# A nanobody against primosomal replication protein N

Target, primosomal replication protein N from Betaproteobacteria: MSRNTVVLSGTLIAREDLRHTPAGMPALNFRIGHASEQVEAGRPRSVTLEIDGVALGEVAEKLSRTPMQGEYSFQGFLALRSRQSRLPVMHVNSFELNRG

Starting nanobody (VHH): QVKLQQSGGGLVQPGGSLRLSCAASESIEGLILMGWYRQAPGNQRELVATISGTGYLNYADSVKGRFTISRDNAKNTVYLQMNNLEPGDTAVYYCNLLIGKPGKKPQTYWGQGTQVTVSS

In silico complex, binder last:
């Protein structure tokens, strides 16, 4: 079974209004901002990154009410925005508040 | 550590313009989000406009097309240009800064607040 699982700590830096698909499924588009320090090839590296996110169903509803200022651990998978796009989007299946 | 100094508020007539400034006391490294919120008496603080570390812009629907957020990295300062002001824009405006530091929880800082009053 091929794996496509991403865990990313970040904040909500933008969030659209909660919408619904034609089938009535809640859907939310948002953007995640991330900053960390990683070790790569034995050397420290500061990493910043922003990535578009999408959530469906109960996760979308919950994220639509989630404070923008908090830090969260997002879990999901990556997919391209469309067949013709090179831009990845993180499809968020779950998230939880990071305690400091 | 980081202090935010706001300026530029005041009293204007409807249709007028104001420019708000928010200067950080230090170089802003690891910027995640910076922007403006506002609070009118009896209301909760609400988002007005934000700019991300990569320049991604977000505006409240009520201010789209009238307000413009911008950044001057050399001065560690963010600006809010407010045009075509309406009485409903009357509020205390707060600058907000969210910074990510490697290995640490993101740090949030608030400015002291600047009163904006739009009245005839």
């Amino acid at each position: 079974m091929s794996r496509n699982t991403v865990v990313l700590s970040g904040t909500l830096i933008a969030r659209e209004d909660l919408r619904h698909t034609p089938a009535g499924m809640p859907a939310l588009n948002f953007r995640i901002g991330h900053a960390s320090e990683q070790v790569e090839a034995g050397r420290p590296r500061s990493v910043t990154l922003e990535i578009d996110g999408v959530a469906l169903g109960e996760v979308a509803e919950k994220l639509s009410r989630t404070p923008m200022q908090g830090e969260y651990s997002f879990q999901g998978f990556l997919a391209l925005r469309s067949r013709q796009s090179r831009l990845p989007v993180m499809h968020v299946n779950s998230f939880e508040l990071n305690r400091g | 550590q980081v202090k935010l100094q706001q300026s530029g508020g005041g009293l204007v007539q409807p249709g007028g313009s104001l420019r708000l400034s928010c200067a950080a006391s230090e170089s802003i490294e690891g910027l995640i989000l910076m922007g403006w919120y506002r609070q009118a008496p009896g209301n909760q603080r609400e988002l007005v406009a934000t700019i991300s570390g990569t320049g991604y812009l977000n505006y409240a629907d009520s201010v789209k097309g009238r307000f413009t957020i911008s950044r001057d990295n050399a001065k560690n300062t963010v600006y809010l240009q407010m045009n075509n002001l309406e009485p409903g824009d009357t509020a205390v405006y707060y600058c907000n800064l969210l910074i990510g530091k490697p290995g640490k929880k993101p740090q949030t800082y608030w400015g002291q607040g600047t009163q904006v009053t739009v009245s005839s």

The site lay mostly on the target's strands. It combined small or nonpolar residues (T11, I13, A14, A35) with charged ones (R15, R31, E37, E50, E71), alongside loop residues such as D17, M68 and Q69.

All structures here were modeled, so every effect on binding is a prediction and not a measurement. Numbering runs sequentially along each chain, without an antibody numbering scheme. Every mutation was made in the binder and compared with the reference, the best design up to that point. The first reference was the starting nanobody, which could not be placed reliably on the target.

## The CDR3 loop

Trial 1, K105N, left predicted binding about the same. It replaced a long, positive CDR3 side chain with a short, neutral amide. Neither version had a dependable pose, so there were no contacts to interpret, and the mutation was dropped.

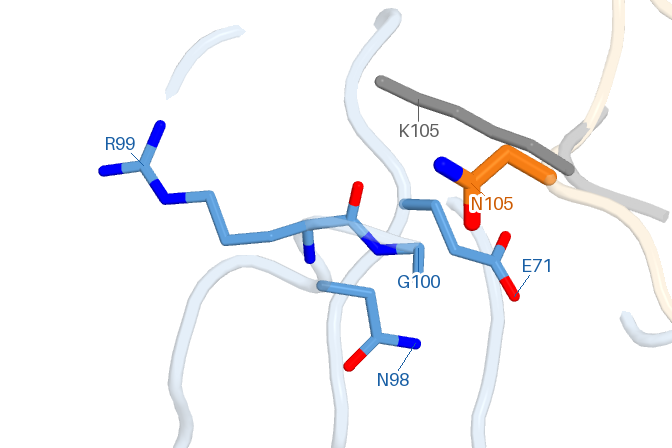
K105N near target E71, N98, R99 and G100, with the old side chain in gray, the new one in orange and the target's residues in blue. Dashes in these pictures mark polar contacts in a single prediction; some don't hold up in repeat predictions, and the text doesn't count them.

In trial 2, T108I was computed to be roughly neutral. Isoleucine keeps threonine's branched shape but lacks its hydroxyl, and here it rested against target Q69. That contact brought no clear advantage, and the starting design remained the reference.

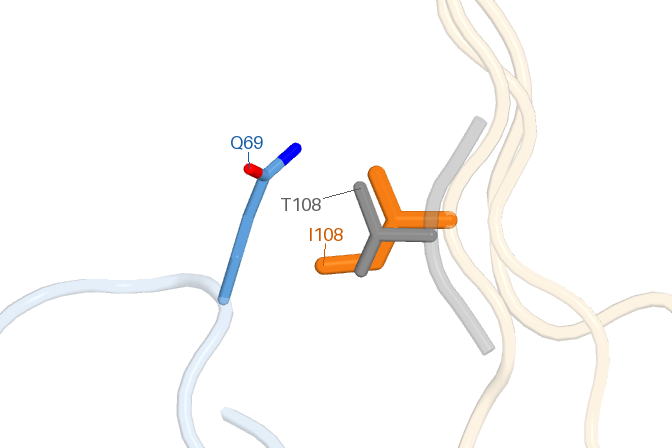
T108I beside target Q69.

Trial 3, G100W, was predicted to strengthen binding greatly. With glycine here the binder had no settled pose, whereas tryptophan lay against target A35, S36, E37 and S46. A broad ring can cover small side chains and the backbone around them, which probably gave CDR3 a foothold. Replacing glycine may also have made the loop less flexible. This design became the reference.

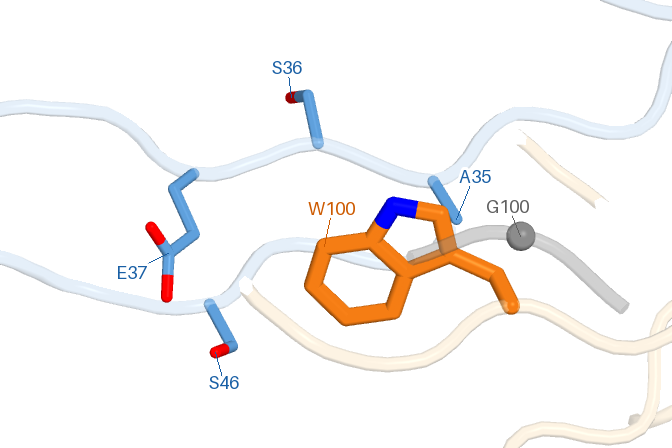
G100W with target A35, S36, E37 and S46.

## CDR1 and target I13

With L33V in trial 4, computed binding went up. Both leucine and valine touched target I13, but the pose shifted with the shorter side chain. Binder L31 reached target G33, while binder N96 formed a hydrogen bond to target Q69 and binder L98 moved from target T11 onto Q69. Hydrogen bonds from binder Y37 to target Q69 and from the binder's G53 backbone to target E50 were lost. Valine may have let the surfaces settle together better while keeping a nonpolar partner for I13. It was carried forward.

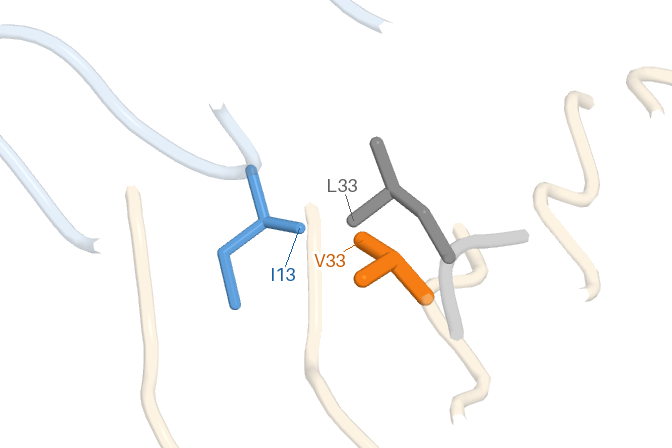
L33V next to target I13.

## CDR2 and CDR3 along the strands

Trial 5 combined N58L, P102T and T108Q, and predicted binding was much weaker. In CDR2, leucine sat against target A14 as asparagine had. In CDR3, proline had covered target A35, S36, E37, S46 and T48; threonine retained only S36 and E37, with a hydrogen bond to the S36 backbone. Binder Q108 merely grazed target Q69, to which threonine had been hydrogen-bonded. The binder's N96 bond to target Q69 and K105 salt bridge to target E71 also disappeared. These losses plausibly added up, but no single mutation could be blamed. All three were discarded.

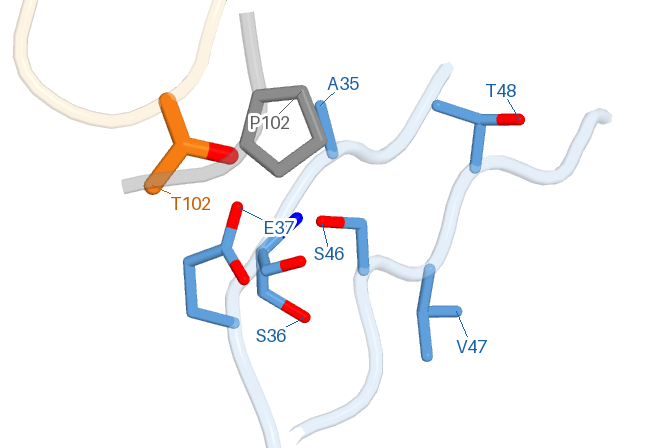
P102T with target A35, S36, E37, S46, V47 and T48.

Y56P, N96L and P102R, in trial 6, gave a far poorer predicted binder that could no longer be placed reliably. Binder Y56 had lain against target A14 and R31, N96 had hydrogen-bonded to target Q69, and P102 had covered the strand around target S36. Proline offers no aromatic face, leucine no side-chain hydrogen bond, and arginine none of proline's rigidity. Any of these could have mattered, and none was kept.

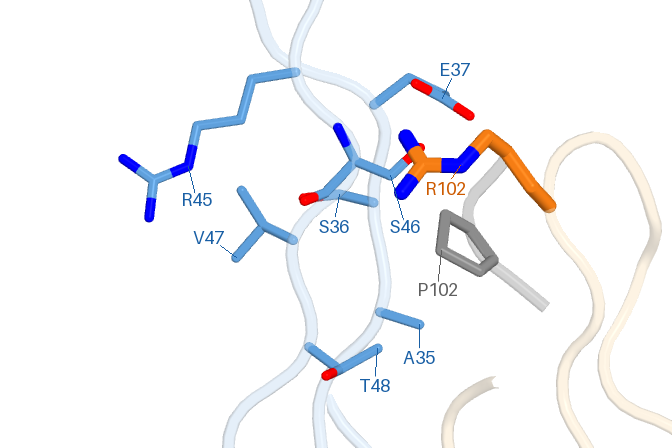
P102R, with the variant laid onto the earlier design's pose, near target A35, S36, E37, R45, S46, V47 and T48.

Trial 7 introduced T54H, N58K and P102W, together computed to be strongly unfavorable. Binder H54 kept the backbone hydrogen bond to target E50 and reached target L49, but lacked threonine's side-chain bond to E50. Binder K58 left target A14 for a salt bridge with target E16 and a hydrogen bond to the R15 backbone. Despite its size, binder W102 touched only target S36 and E37. The binder's N96 and K105 again lost their bonds to target Q69 and E71. The new polar contacts apparently could not offset these losses, and the reference stood.

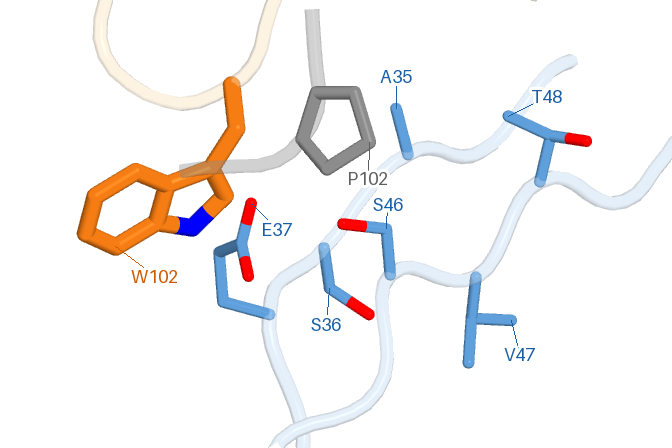
P102W with target A35, S36, E37, S46, V47 and T48.

In trial 8, W100I made little difference to computed binding. In the reference's shifted pose, tryptophan spanned target S9, G10, T11, G33, H34, A35 and E71, while isoleucine touched only T11 and G33. Binder L31 and P106 picked up target T48 and T11, respectively, though binder N96 and L98 lost target Q69. A branched nonpolar side chain thus seemed adequate in this pose, perhaps because other residues compensated. Tryptophan stayed.

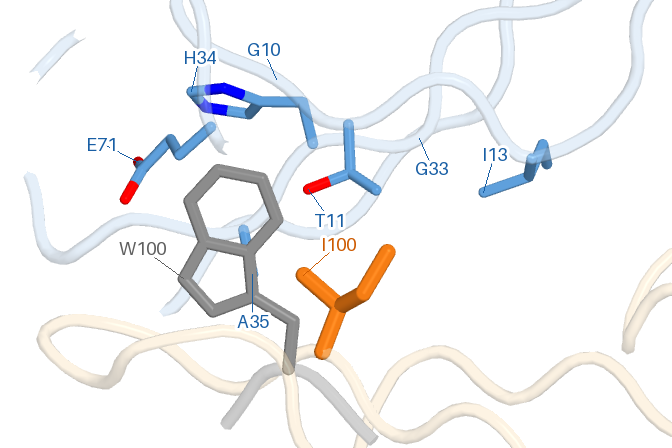
W100I among target G10, T11, I13, G33, H34, A35 and E71.

Trial 9, with T54S, K105R and P106V, was predicted to strengthen binding. Serine preserved both backbone and side-chain hydrogen bonds to target E50. Arginine only brushed target E71, N98, R99 and G100, whereas lysine had formed a salt bridge with E71. Valine, like proline, leaned on target E71.

The pose moved again, restoring binder Y37's bond to target Q69, the binder G53 backbone's bond to target E50, and binder L98's contact with target T11. Binder W100 left target G10 and T11. The gain may have come from this repositioning, but it could not be assigned to one mutation. All three entered the reference.

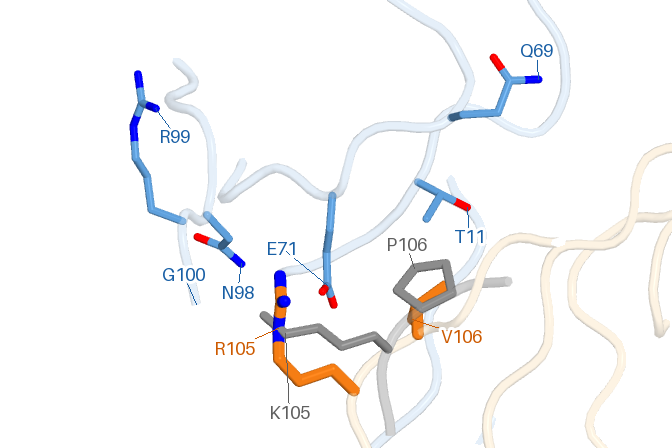
K105R and P106V with target T11, Q69, E71, N98, R99 and G100.

Predicted binding was essentially unchanged by I99L in trial 10. Neither isomer made a lasting contact with the target, which may explain the tolerance at this CDR3 position. Binder Y56 gained a contact with target A14, without clear benefit, and isoleucine was retained.

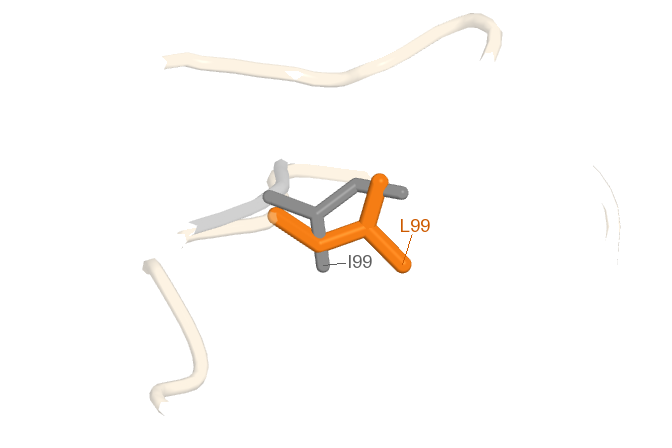
I99L, with no target residue close enough to be drawn.

Trial 11, W100F, sent computed binding down. Phenylalanine still covered target A35, S36 and E37 but no longer reached S46. Binder T108 lost target Q69, although binder R105 gained a salt bridge with target E71. The smaller ring probably filled this patch less well. Since isoleucine had been tolerated in a different pose, size alone was not the rule, and the fit likely depended on how the loop sat. The reference kept tryptophan.

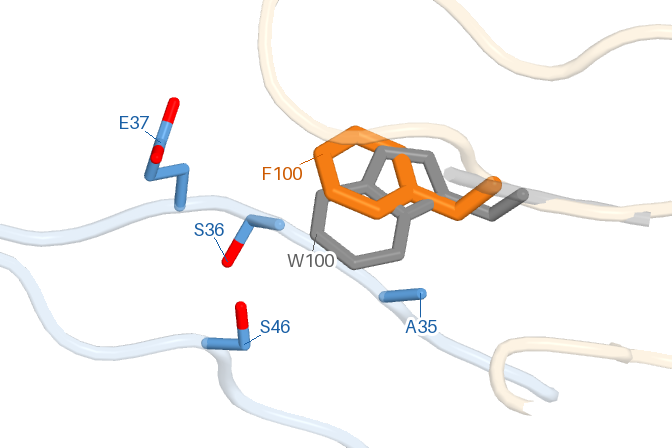
W100F with target A35, S36, E37 and S46.

## CDR2 near target I13 and R31

T50R, in trial 12, was computed to be unfavorable. Threonine lightly touched target I13, and arginine only skimmed target I13 and M68, while binder W110 lost its contact with target Q69. A long, charged side chain that found no acidic partner was probably a poor match for these nonpolar neighbors. It was not adopted.

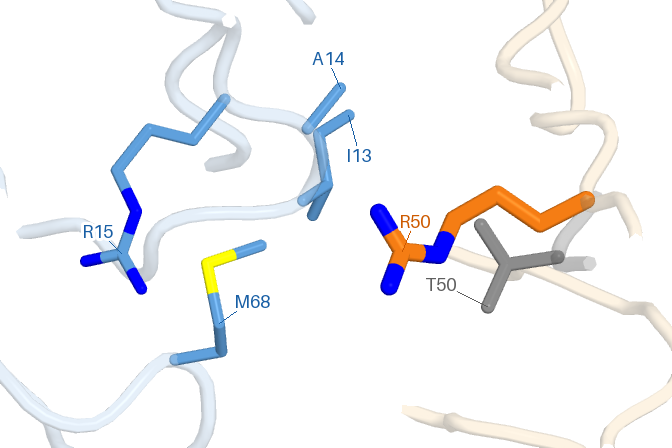
T50R near target I13, A14, R15 and M68.

Trial 13, Y56K, was predicted to weaken binding sharply. Tyrosine had rested against target R31, an arrangement that suits an aromatic ring and an arginine. Lysine still touched R31 but brought a positive charge next to another, and binder N58 lost target A14. Repulsion and the missing ring probably both contributed. Tyrosine remained.

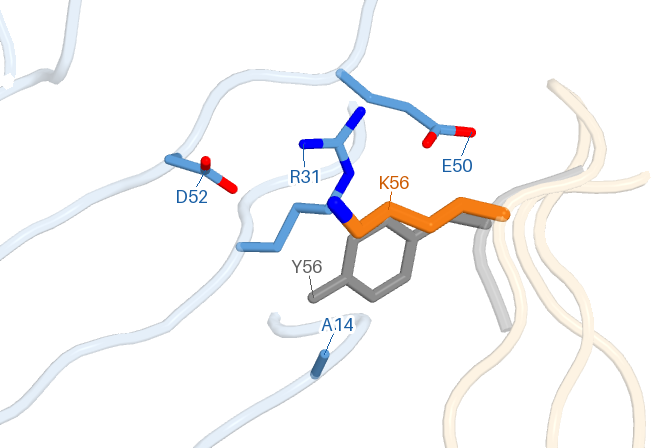
Y56K with target A14, R31, E50 and D52.

## Across the three loops

Trial 14 brought together I32L, M34Y and P102R, and computed binding fell steeply. In CDR1, binder residue 32 only grazed the target around T11, I13 and A35 in either form, and residue 34 made no lasting target contact. Proline 102 had lightly touched target E37 and S46; arginine formed a salt bridge with E37. Meanwhile binder N96 lost its bond to target Q69, and binder W100 lost target S46 while gaining a bond to the A35 backbone. An attractive charge pair was not enough to rescue the combination, which was discarded.

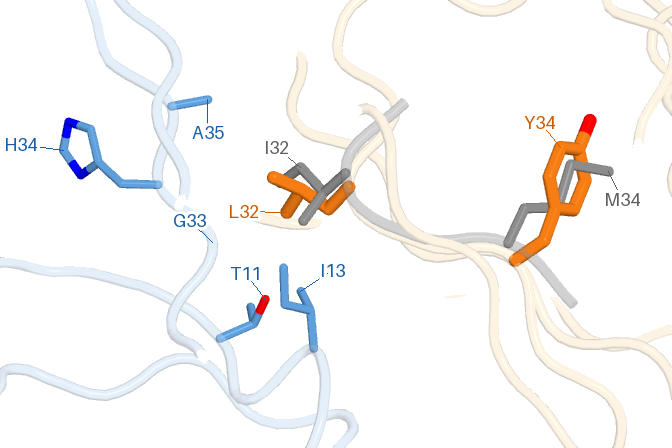
I32L and M34Y with target T11, I13, G33, H34 and A35.

The combination of T50W, S52K and V106Y in trial 15 was a much poorer predicted binder, with no dependable pose. Binder T50 had sat near target I13, S52 had hydrogen-bonded to target E50, and V106 had leaned on target E71. Every replacement was considerably larger, so crowding was a plausible cause, even though lysine could in principle pair with E50. The reference was unchanged.

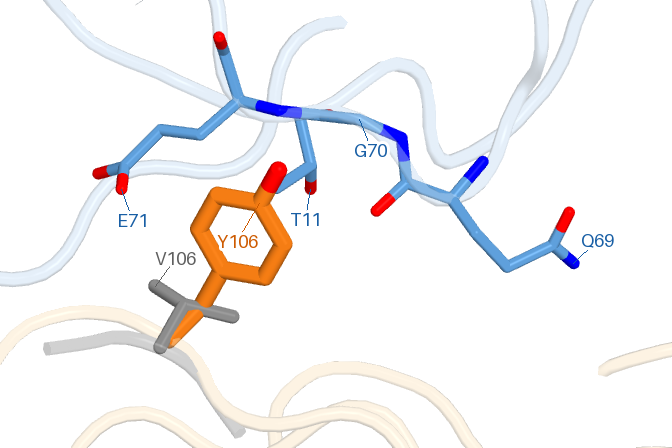
V106Y, with the variant laid onto the earlier design's pose, near target T11, Q69, G70 and E71.

In trial 16, L98I had no clear effect on predicted binding. Both isomers lay against target T11 and Q69, and binder I32 gained a contact with target G33. This CDR3 position seemed to accept either nonpolar shape, and leucine was kept.

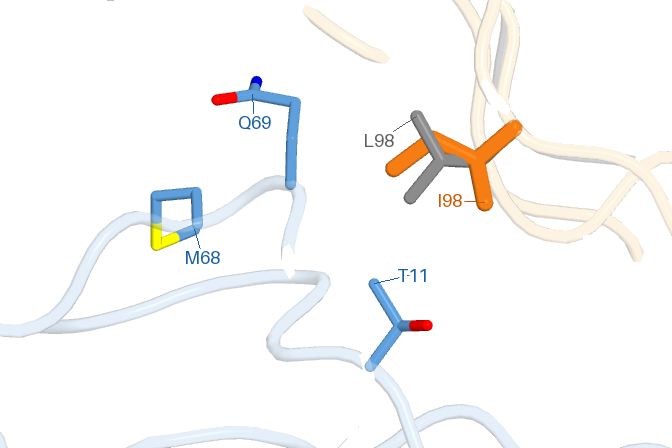
L98I with target T11, M68 and Q69.

Trial 17 made M34Y alone, and predicted binding was stronger. Neither methionine nor tyrosine held a steady contact with the target, so the effect was presumably indirect. Binder framework residues Y37 and L47 now touched target M68, and binder T50 hydrogen-bonded to the target's I13 backbone, while the binder's G53 backbone lost target E50. Tyrosine may have adjusted the nanobody's internal packing. The drop in trial 14 therefore probably involved I32L, P102R or an interaction among the mutations. M34Y was carried forward.

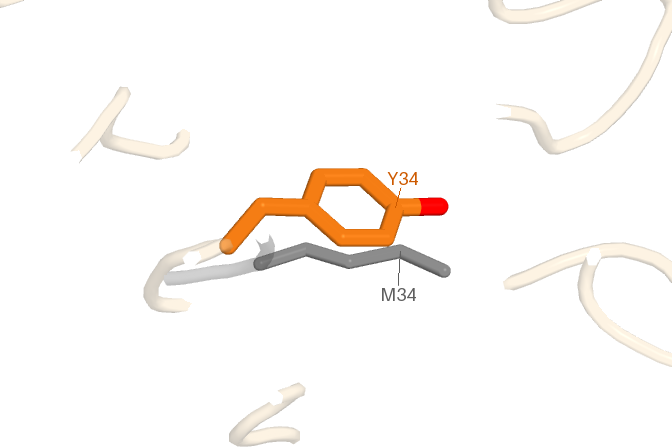
M34Y, with no target residue close enough to be drawn.

## The whole interface

The design from trial 17 was the best overall. It carried L33V, M34Y, T54S, G100W, K105R and P106V, had a confidently modeled interface, and was a far better predicted binder than the start.

Final nanobody: QVKLQQSGGGLVQPGGSLRLSCAASESIEGLIVYGWYRQAPGNQRELVATISGSGYLNYADSVKGRFTISRDNAKNTVYLQMNNLEPGDTAVYYCNLLIWKPGKRVQTYWGQGTQVTVSS

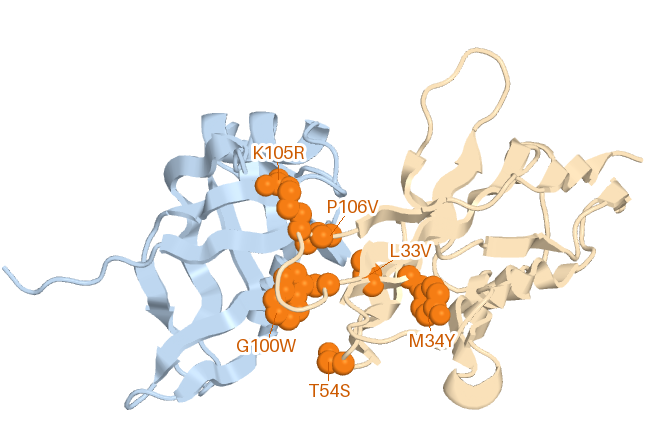
The final complex, with the target in pale blue, the binder in pale orange and the side chains that differ from the start as orange spheres.

The predictions favored a broad side chain, tryptophan, at binder position 100 over target A35, S36, E37 and S46, and an aromatic one at 56 against target A14 and R31. Near target I13 they favored compact residues, binder V33 and T50, with Y34 helping indirectly.

In the final model, the small hydroxyl side chains of binder S52 and S54 bonded to target E50. Target Q69 took hydrogen bonds from binder Y37 and N96 and was flanked by binder L98, T108 and W110. Binder R105 paired with target E71, and V106 lay against target T11 and E71, though neither was tested alone.

The predictions argued against lysine beside target R31, arginine at binder position 50, and phenylalanine in place of binder W100. More tentatively, they discouraged enlarging binder residues 50, 52 and 106 together, or replacing binder P102: every design that lost this proline fared much worse, but always with other mutations present. Overall, they favored close fit and preserved hydrogen bonds over added salt bridges.